The target was a PIN domain-containing protein with the sequence: MGDRRRGRRPDGRTGPAARRASRRSSATSALTLQRRLVLDAGALIDIETTPRGETFRSCVKAFDDGYRPYLPTVVLAHVYRDRARQHPLRMVRRLCTLLPFTEQTADDVGRLLARSRTSDVVDAAVIVAAIEHNAAVLTSDPKDLAKIVSAAEYPVRLLTV

The starting nanobody, numbered sequentially along its chain, was: EVQLVESGGGLVQPGGSLRLSCAASGFSIDFAILSWVRQAPGKGLEWIGRIKLSGVRDYNPSLKSLVTISRDNSKNTLYLQMNSLRAEDTATYYCARDFFYNDYDVDIWGQGTTVTVSS

The predicted pose of the binder on its target:
Amino acid sequence: MGDRRRGRRPDGRTGPAARRASRRSSATSALTLQRRLVLDAGALIDIETTPRGETFRSCVKAFDDGYRPYLPTVVLAHVYRDRARQHPLRMVRRLCTLLPFTEQTADDVGRLLARSRTSDVVDAAVIVAAIEHNAAVLTSDPKDLAKIVSAAEYPVRLLTV
Amino acid sequence: EVQLVESGGGLVQPGGSLRLSCAASGFSIDFAILSWVRQAPGKGLEWIGRIKLSGVRDYNPSLKSLVTISRDNSKNTLYLQMNSLRAEDTATYYCARDFFYNDYDVDIWGQGTTVTVSS
Repeated sequence: MGDRRRGRRPDGRTGPAARRASRRSSATSALTLQRRLVLDAGALIDIETTPRGETFRSCVKAFDDGYRPYLPTVVLAHVYRDRARQHPLRMVRRLCTLLPFTEQTADDVGRLLARSRTSDVVDAAVIVAAIEHNAAVLTSDPKDLAKIVSAAEYPVRLLTV
Repeated sequence: EVQLVESGGGLVQPGGSLRLSCAASGFSIDFAILSWVRQAPGKGLEWIGRIKLSGVRDYNPSLKSLVTISRDNSKNTLYLQMNSLRAEDTATYYCARDFFYNDYDVDIWGQGTTVTVSS
């Protein structure tokens, strides 16, 4: 068995020129250090209910660092109703890269749902997006996603908000 | 457990072609981002390219015309096709599974397979 080491720094995949932040704080959470983020429905609900909370601030920091958070449009469709109380969601969606639900996404989601023996299209789309964009998922309940992540057999980082 | 094992390296003449394989075990490549990286003797690591879950491929611009990355999910295997090989392509070639690019961690990579291009 070969002994392997990390250290690969590809040009476009790491985004390294934008970030060599050495910011350190004992109160700093993994959210403030993670650059590539995908928002699930729970993250949007948290932003709606806690507009200046950790979740919103993590999205702003990622945006300022050049790493716009990813928002699958199916998540937006699940949560957004154009209500007055949802002004914080209108603000955060302008910071995000919106990921359309394409034919390729539908194929990938369908395969993942079959493998996980689950039926939640929105959750599976979040996991597909996280894998495709090599991003962590901001979620209010990582247990809801765990079965889908296990079935993918790929370590998707779930960050609790 | 989770492993990547490269094979297909060897001696090839300049101008020749070679296909490298990377067999994955302990996980399914169906839902993975997989990369090829090489290291010439006495040199640093050089990223070759990747294939994403969607099948989208990204290549190092300096190598793009010489390489093709593909995969066969039914065999859980990643491939690197290399053409028009030159002496400077002599290196150890590694496949890798990246996890959280923005936190600078490479999850795993294999032991490597050596390609020698010599007349």

All structures and effects on binding were computed predictions rather than measurements.

## Candidate 1: Phe100→Glu

Phe100, in the binder's CDR3, rested against Ala135, Ala136, Val156 and Arg157 of the target. Adding Phe100→Glu was expected to weaken binding, and the starting design remained the current lead. The variant could not be placed reliably on the target, but a carboxylate was probably a poor substitute for a ring on this largely nonpolar patch.

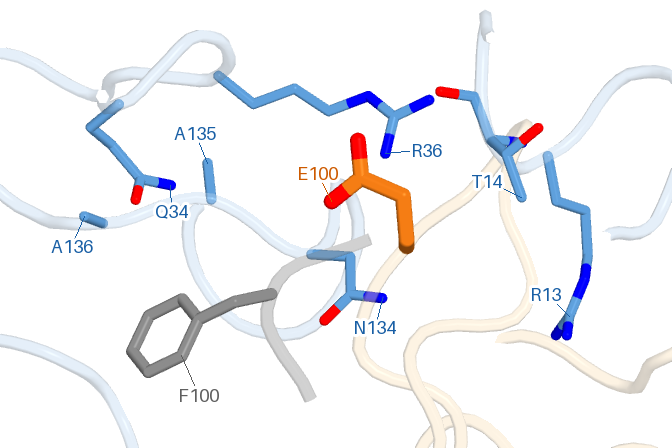
Phe100→Glu overlaid on the lead's pose near target Asn134, Ala135 and Ala136, with the old side chain gray, the new one orange and target residues blue. Throughout, dashed lines are the polar contacts of just the one model drawn; only those that persist from model to model count as bonds in the text.

## Candidate 2: Asp30→Asn/Ser35→Arg

In CDR1, Asp30 formed a salt bridge with target Arg115, whereas Ser35 had no stable partner. Modeling suggested that, upon Asp30→Asn/Ser35→Arg, the binder lost affinity, and the pair was set aside. No dependable structure emerged. Neutralizing Asp30 and adding a bulky cation at position 35 were both plausible causes and could not be separated.

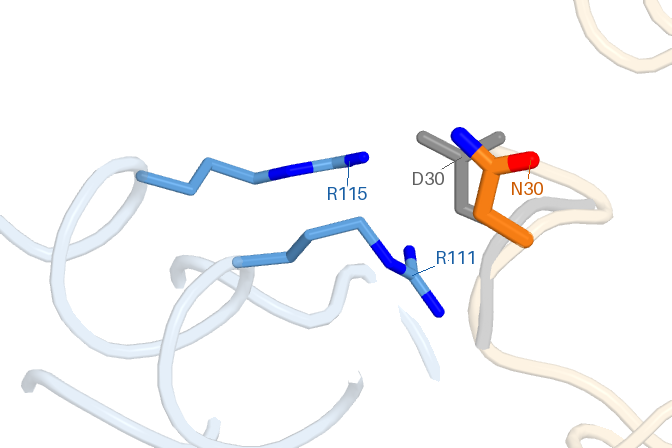
Asp30→Asn overlaid on the lead's pose, with target Arg111 and Arg115.

## Candidate 3: Tyr104→Gly

Tyr104 of CDR3 only grazed target Arg19. Variant Tyr104→Gly behaved in the predictions as a binder roughly equivalent to the current lead, which was retained. The binder shifted, leaving Gly104 in slight contact with target Arg6. The ring apparently contributed little in this arrangement.

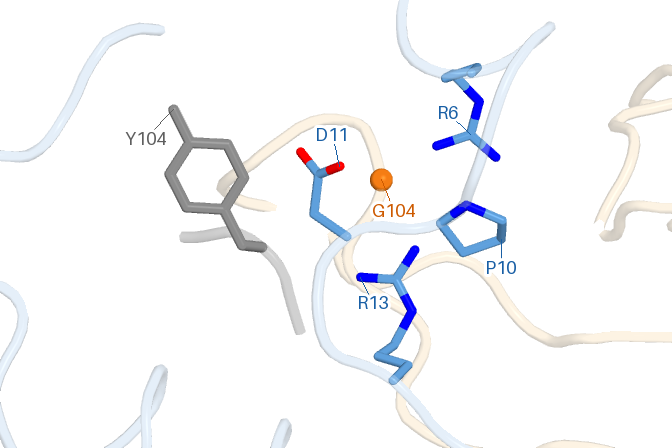
Tyr104→Gly in the variant's pose, with target Arg6, Pro10, Asp11 and Arg13.

## Candidate 4: Phe27→Met/Val106→Leu

Phe27 in CDR1 lightly touched target Glu153, and Val106 in CDR3 brushed target Arg6 and Gly7. When Phe27→Met/Val106→Leu was introduced, predicted binding improved greatly, and this candidate became the current lead.

Both new side chains stayed peripheral, Met27 beside target Glu153 and Leu106 beside target Asp11 and Gly12. The binder moved, however, so that its Ser28 gained a hydrogen bond to target Glu153 and its Asp30 a salt bridge to target Arg111. The benefit may thus have come indirectly from better seating of CDR1, although neither substitution could be credited alone.

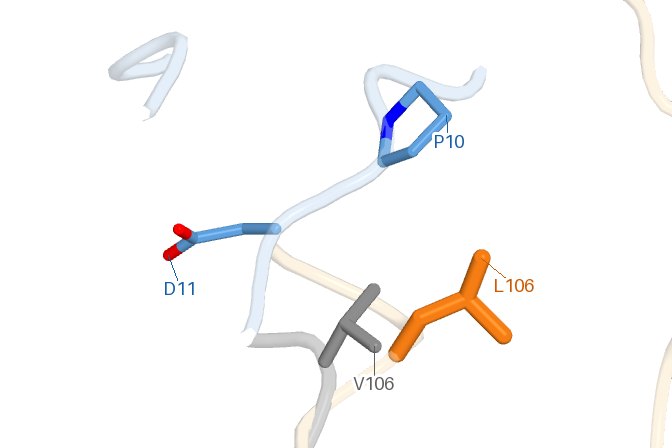
Val106→Leu in the variant's pose, with target Pro10 and Asp11.

## Candidate 5: Leu53→Tyr

Leu53 of CDR2 packed against target Asp108, Val128 and Ile131 and made a backbone hydrogen bond to Glu132. Versus the current lead, Leu53→Tyr was predicted to bind far worse and was rejected. Its placement was uncertain, but the longer, rigid phenol probably did not fit a site suited to a branched aliphatic group.

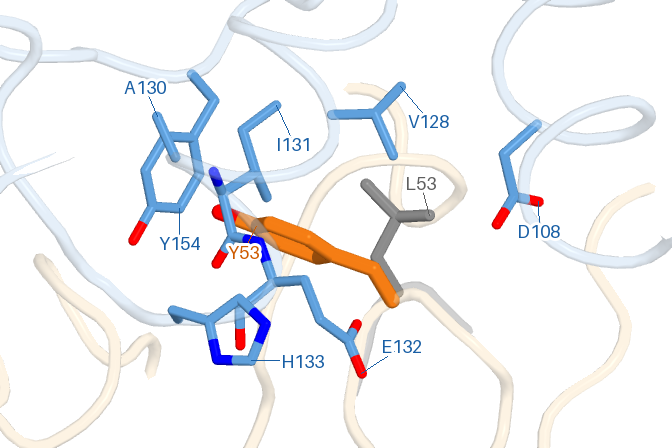
Leu53→Tyr overlaid on the lead's pose, with target Asp108, Val128, Ile131 and Glu132.

## Candidate 6: Phe99→Ser/Leu106→Phe

In CDR3, Phe99 lay against target Tyr154 and Pro155, while Leu106 skimmed target Asp11 and Gly12. Adding Phe99→Ser/Leu106→Phe was expected to make binding weaker, so the lead stood.

In the altered pose, Ser99 made a backbone hydrogen bond to target Asn134 and Phe106 had no lasting contact. Binder Tyr101 gained a hydrogen bond to target Arg157 and binder Asp103 a salt bridge to target Arg36, while binder Phe100 lost its backbone bond to Asn134. The new polar contacts seemingly did not repay the lost aromatic packing, although the substitutions were not tested separately.

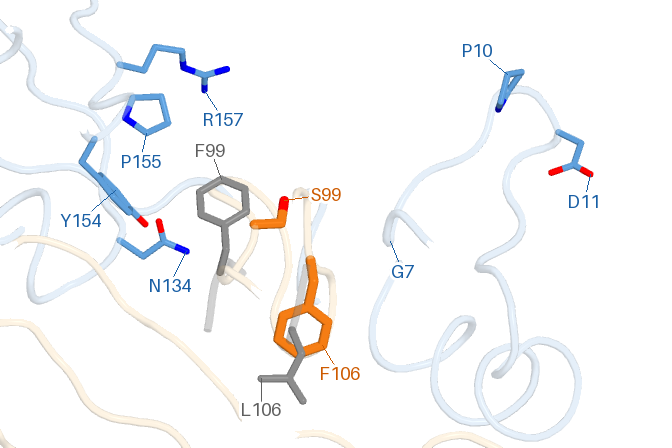
Phe99→Ser/Leu106→Phe, with target Pro10, Asp11, Asn134, Tyr154 and Pro155.

## Candidate 7: Val56→Thr/Asp98→Glu

Val56 in CDR2 made marginal contact with target Glu132, and Asp98 in CDR3 formed a backbone hydrogen bond to target Tyr154. Modeling suggested that the binder gained affinity upon Val56→Thr/Asp98→Glu, and both substitutions entered the current lead. Although the pose changed, each new residue kept its predecessor's interaction, so the contacts did not explain the gain.

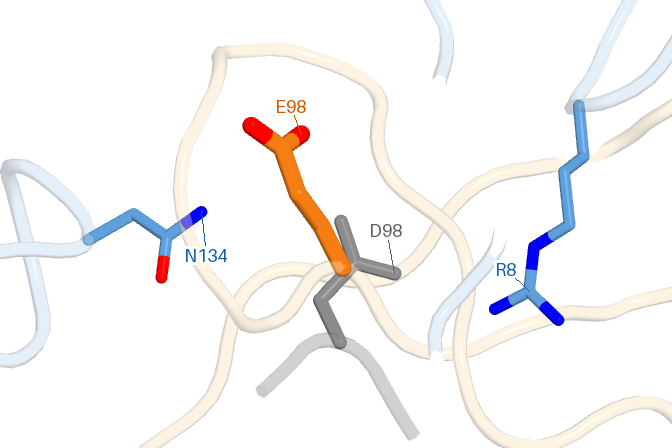
Asp98→Glu, with target Arg8 and Asn134.

## Candidate 8: Asp103→Gly

In the current lead, Asp103 of CDR3 formed a salt bridge with target Arg36. Variant Asp103→Gly was computed to be an improved binder and became the new lead.

As the binder repositioned, Gly103 made a backbone hydrogen bond to target Arg8, and the adjacent Tyr104 settled onto target Pro10. Glycine permits backbone conformations that other residues disfavor, which may have let the loop engage the target's N-terminal segment well enough to outweigh the lost salt bridge.

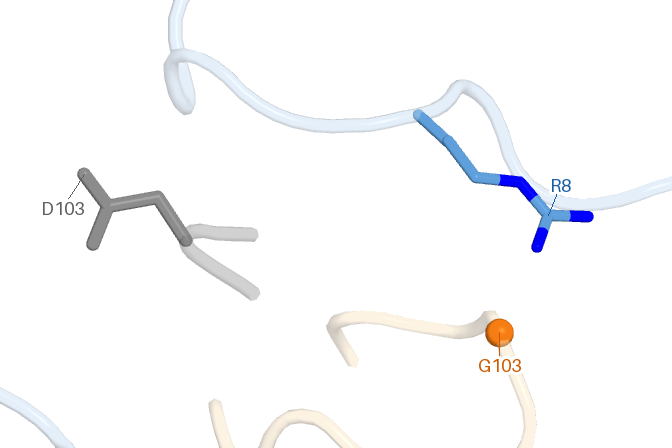
Asp103→Gly in the variant's pose, with target Arg8.

## Candidate 9: Phe99→Val

Binder Phe99 still rested on target Tyr154 and Pro155. When Phe99→Val was introduced, modeled binding weakened, and phenylalanine was kept. Val99 reached the same partners, but the binder shifted, its Phe100 meeting target Asn134 and its Tyr104 leaving target Pro10. Hydrophobicity alone appeared insufficient, perhaps because a broad aromatic face covers tyrosine and proline rings better than a short branched chain does.

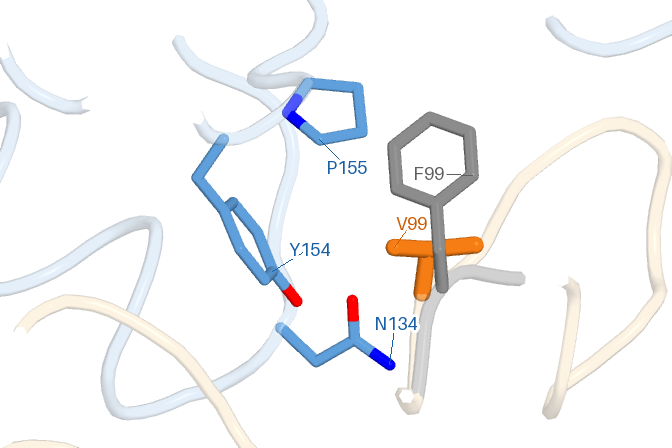
Phe99→Val in the variant's pose, with target Asn134, Tyr154 and Pro155.

## Candidate 10: Leu53→Trp

Binder Leu53 remained against target Asp108, Val128 and Ile131, with a backbone hydrogen bond to Glu132. Relative to the current lead, Leu53→Trp was predicted to bind much more weakly and was discarded. As with tyrosine, no trustworthy pose was obtained, reinforcing the inference that this site lacked room for a large aromatic group.

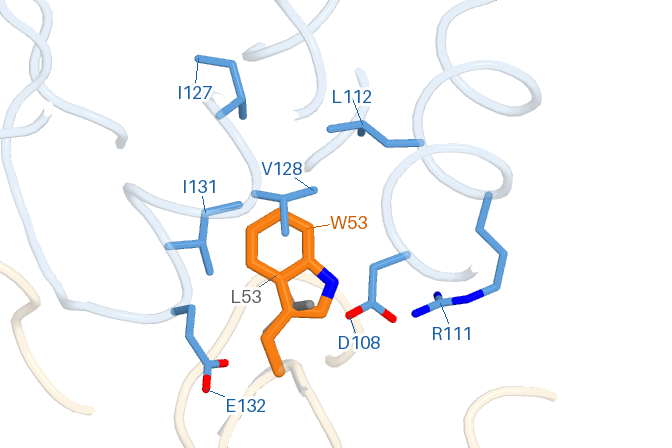
Leu53→Trp overlaid on the lead's pose, with target Asp108, Leu112, Val128 and Ile131.

## Candidate 11: Arg97→Asn/Asp107→Gly

At the base of CDR3, Arg97 packed against target Tyr154 and Pro155, while Asp107 made no persistent target contact. Adding Arg97→Asn/Asp107→Gly was expected to weaken binding severely, and the lead was unchanged. The complex could not be modeled with confidence. Asparagine may have been too short to replace arginine's packing, or glycine may have loosened the base of the loop.

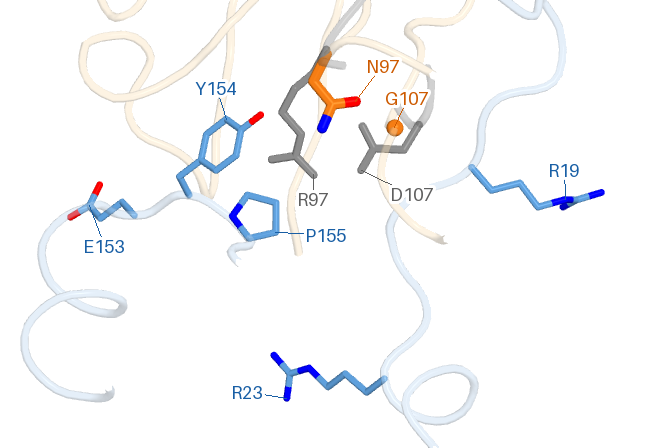
Arg97→Asn/Asp107→Gly, with target Arg19, Glu153, Tyr154 and Pro155.

## Candidate 12: Phe99→Asn/Tyr101→Asp

Binder Phe99 covered target Tyr154 and Pro155, whereas its CDR3 neighbor Tyr101 had no consistent partner. Modeling suggested a large loss of affinity upon Phe99→Asn/Tyr101→Asp, and neither substitution was retained.

In the displaced binder, Asn99 merely grazed target Asn134 and Tyr154, Asp101 brushed target Arg157, and Tyr104 lost its packing against target Pro10. The result was consistent with a need for the ring at position 99, although this candidate alone could not exclude a cost from Asp101.

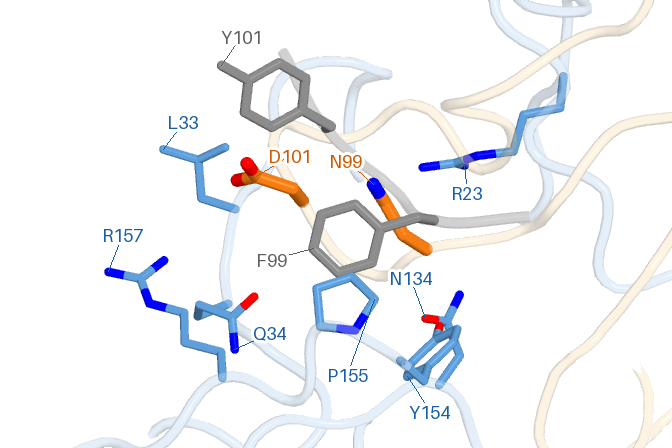
Phe99→Asn/Tyr101→Asp, with target Asn134, Tyr154, Pro155 and Arg157.

## Candidate 13: Ile33→Tyr/Tyr104→Gly

Ile33 of CDR1 lightly contacted target Ile131, Glu132 and Asn134, and Tyr104 of CDR3 now packed against target Pro10, Asp11 and Arg19. Variant Ile33→Tyr/Tyr104→Gly behaved in the predictions as a severely compromised binder and was dropped.

Tyr33 pressed against target Glu132, His133, Asn134 and Tyr154, with a backbone hydrogen bond to the last, while Gly104 scarcely reached target Arg9. The shifted binder gained contacts from Met27 to target Tyr154 and from Glu98 and Phe100 to target Asn134, but its Phe99 no longer packed against Tyr154. The bulkier Tyr33 may have displaced more valuable interactions. Alternatively, Tyr104, dispensable in candidate 3, may have mattered once it engaged the target.

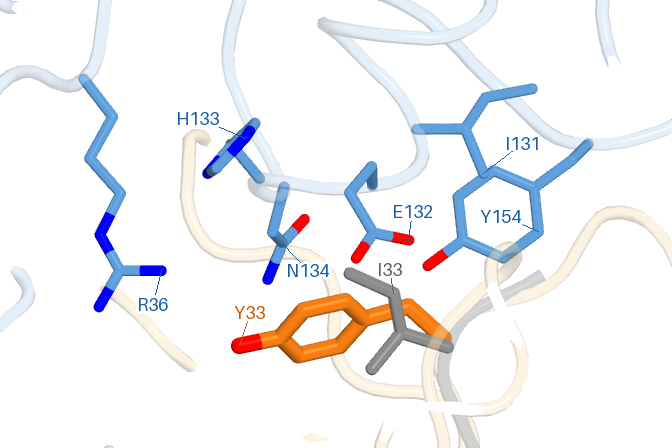
Ile33→Tyr in the variant's pose, with target Glu132, His133, Asn134 and Tyr154.

## Candidate 14: Tyr101→Asp/Leu106→Phe

Neither Tyr101 nor Leu106 of CDR3 held a stable target contact in the current lead. When Tyr101→Asp/Leu106→Phe was introduced, predicted binding was essentially unchanged, and the lead was kept.

Asp101 remained unengaged, Phe106 grazed target Arg5, and a shift in pose drew binder Tyr104 off target Pro10. Tolerance of this pair suggested that the losses in candidates 6 and 12 arose mainly from replacing Phe99, and that the Pro10 contact was not essential.

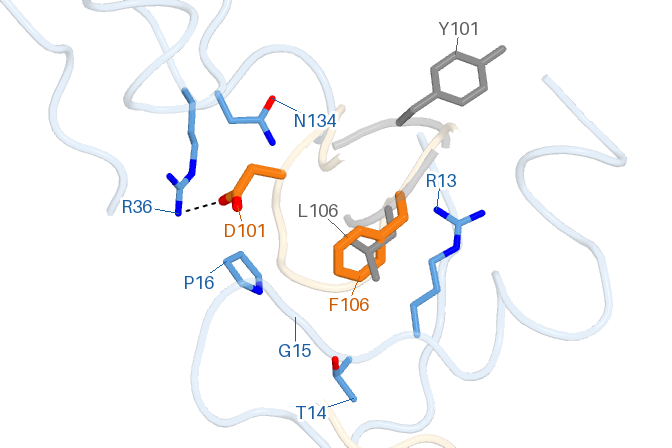
Tyr101→Asp/Leu106→Phe in the variant's pose, with target Arg13, Pro16, Arg36 and Asn134.

## Candidate 15: Phe31→Leu

Phe31 of CDR1 sat among target Arg111, Leu112, Arg115 and Ile131. Versus the current lead, Phe31→Leu was computed to bind far worse and was not adopted. The binder moved, and Leu31 packed only against target Arg115 and Ala152. A flat aromatic ring can lie against arginine side chains while reaching nonpolar neighbors, a combination that leucine probably could not reproduce.

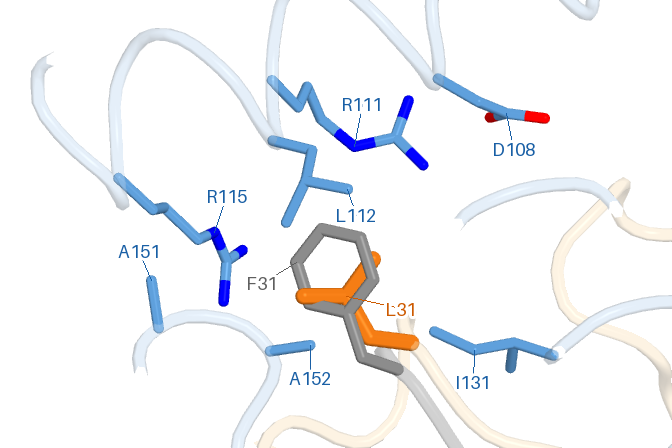
Phe31→Leu, with target Arg111, Leu112, Arg115, Ile131 and Ala152.

## Candidate 16: Tyr101→Leu

Tyr101 of CDR3 lacked a regular partner on the target. Adding Tyr101→Leu was expected to make little difference to binding, and tyrosine was retained. The pose adjusted and Leu101 packed against target Leu33, but this nonpolar contact brought no evident net benefit, in keeping with a permissive position.

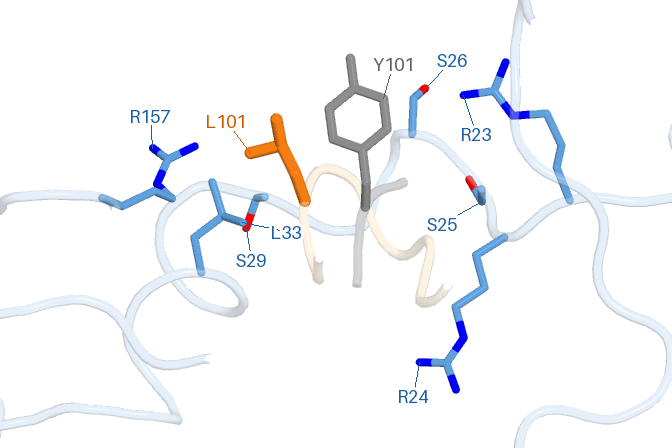
Tyr101→Leu, with target Arg23, Ser29, Leu33 and Arg157.

## The final design and the target's preferences

The best design overall was candidate 8, carrying Phe27→Met/Val56→Thr/Asp98→Glu/Asp103→Gly/Val106→Leu. It was predicted to bind far better than the starting nanobody, and its interface was modeled with confidence.

Its sequence was: EVQLVESGGGLVQPGGSLRLSCAASGMSIDFAILSWVRQAPGKGLEWIGRIKLSGTRDYNPSLKSLVTISRDNSKNTLYLQMNSLRAEDTATYYCAREFFYNGYDLDIWGQGTTVTVSS

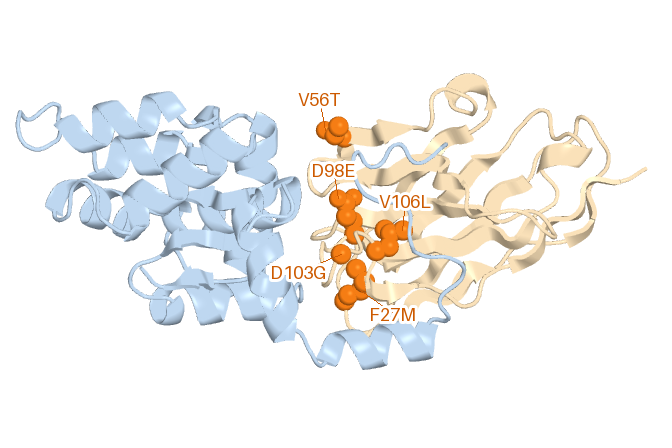
The final complex, with the target pale blue, the binder pale orange and side chains differing from the start shown as orange spheres.

The predictions favored a binder with a well-fitted hydrophobic anchor in each CDR. These were an aromatic ring at position 31 against target Arg111, Leu112, Arg115 and Ile131, a leucine-sized chain at 53 against target Val128 and Ile131, and an aromatic ring at 99 against target Tyr154 and Pro155, where the long binder Arg97 also packed. Polar contacts surrounded them: the binder's acidic Asp30 paired with target Arg111 and Arg115, its Ser28 hydrogen-bonded to target Arg115 and Glu153, and its Ser54 to target Glu132. Glycine was preferred to aspartate at binder position 103, while Met27 with Leu106 and Thr56 with Glu98 were supported only as pairs.

In the binder, the predictions disfavored large aromatics at position 53, smaller side chains at 31 and 99, and, in the starting design, glutamate at 100. Substitutions at 30, 33 and 97 also warranted caution, although each was tested only alongside another. Positions 101 and 106 appeared more tolerant. Overall, the modeled binding depended more on preserving the fit of the anchors than on accumulating contacts.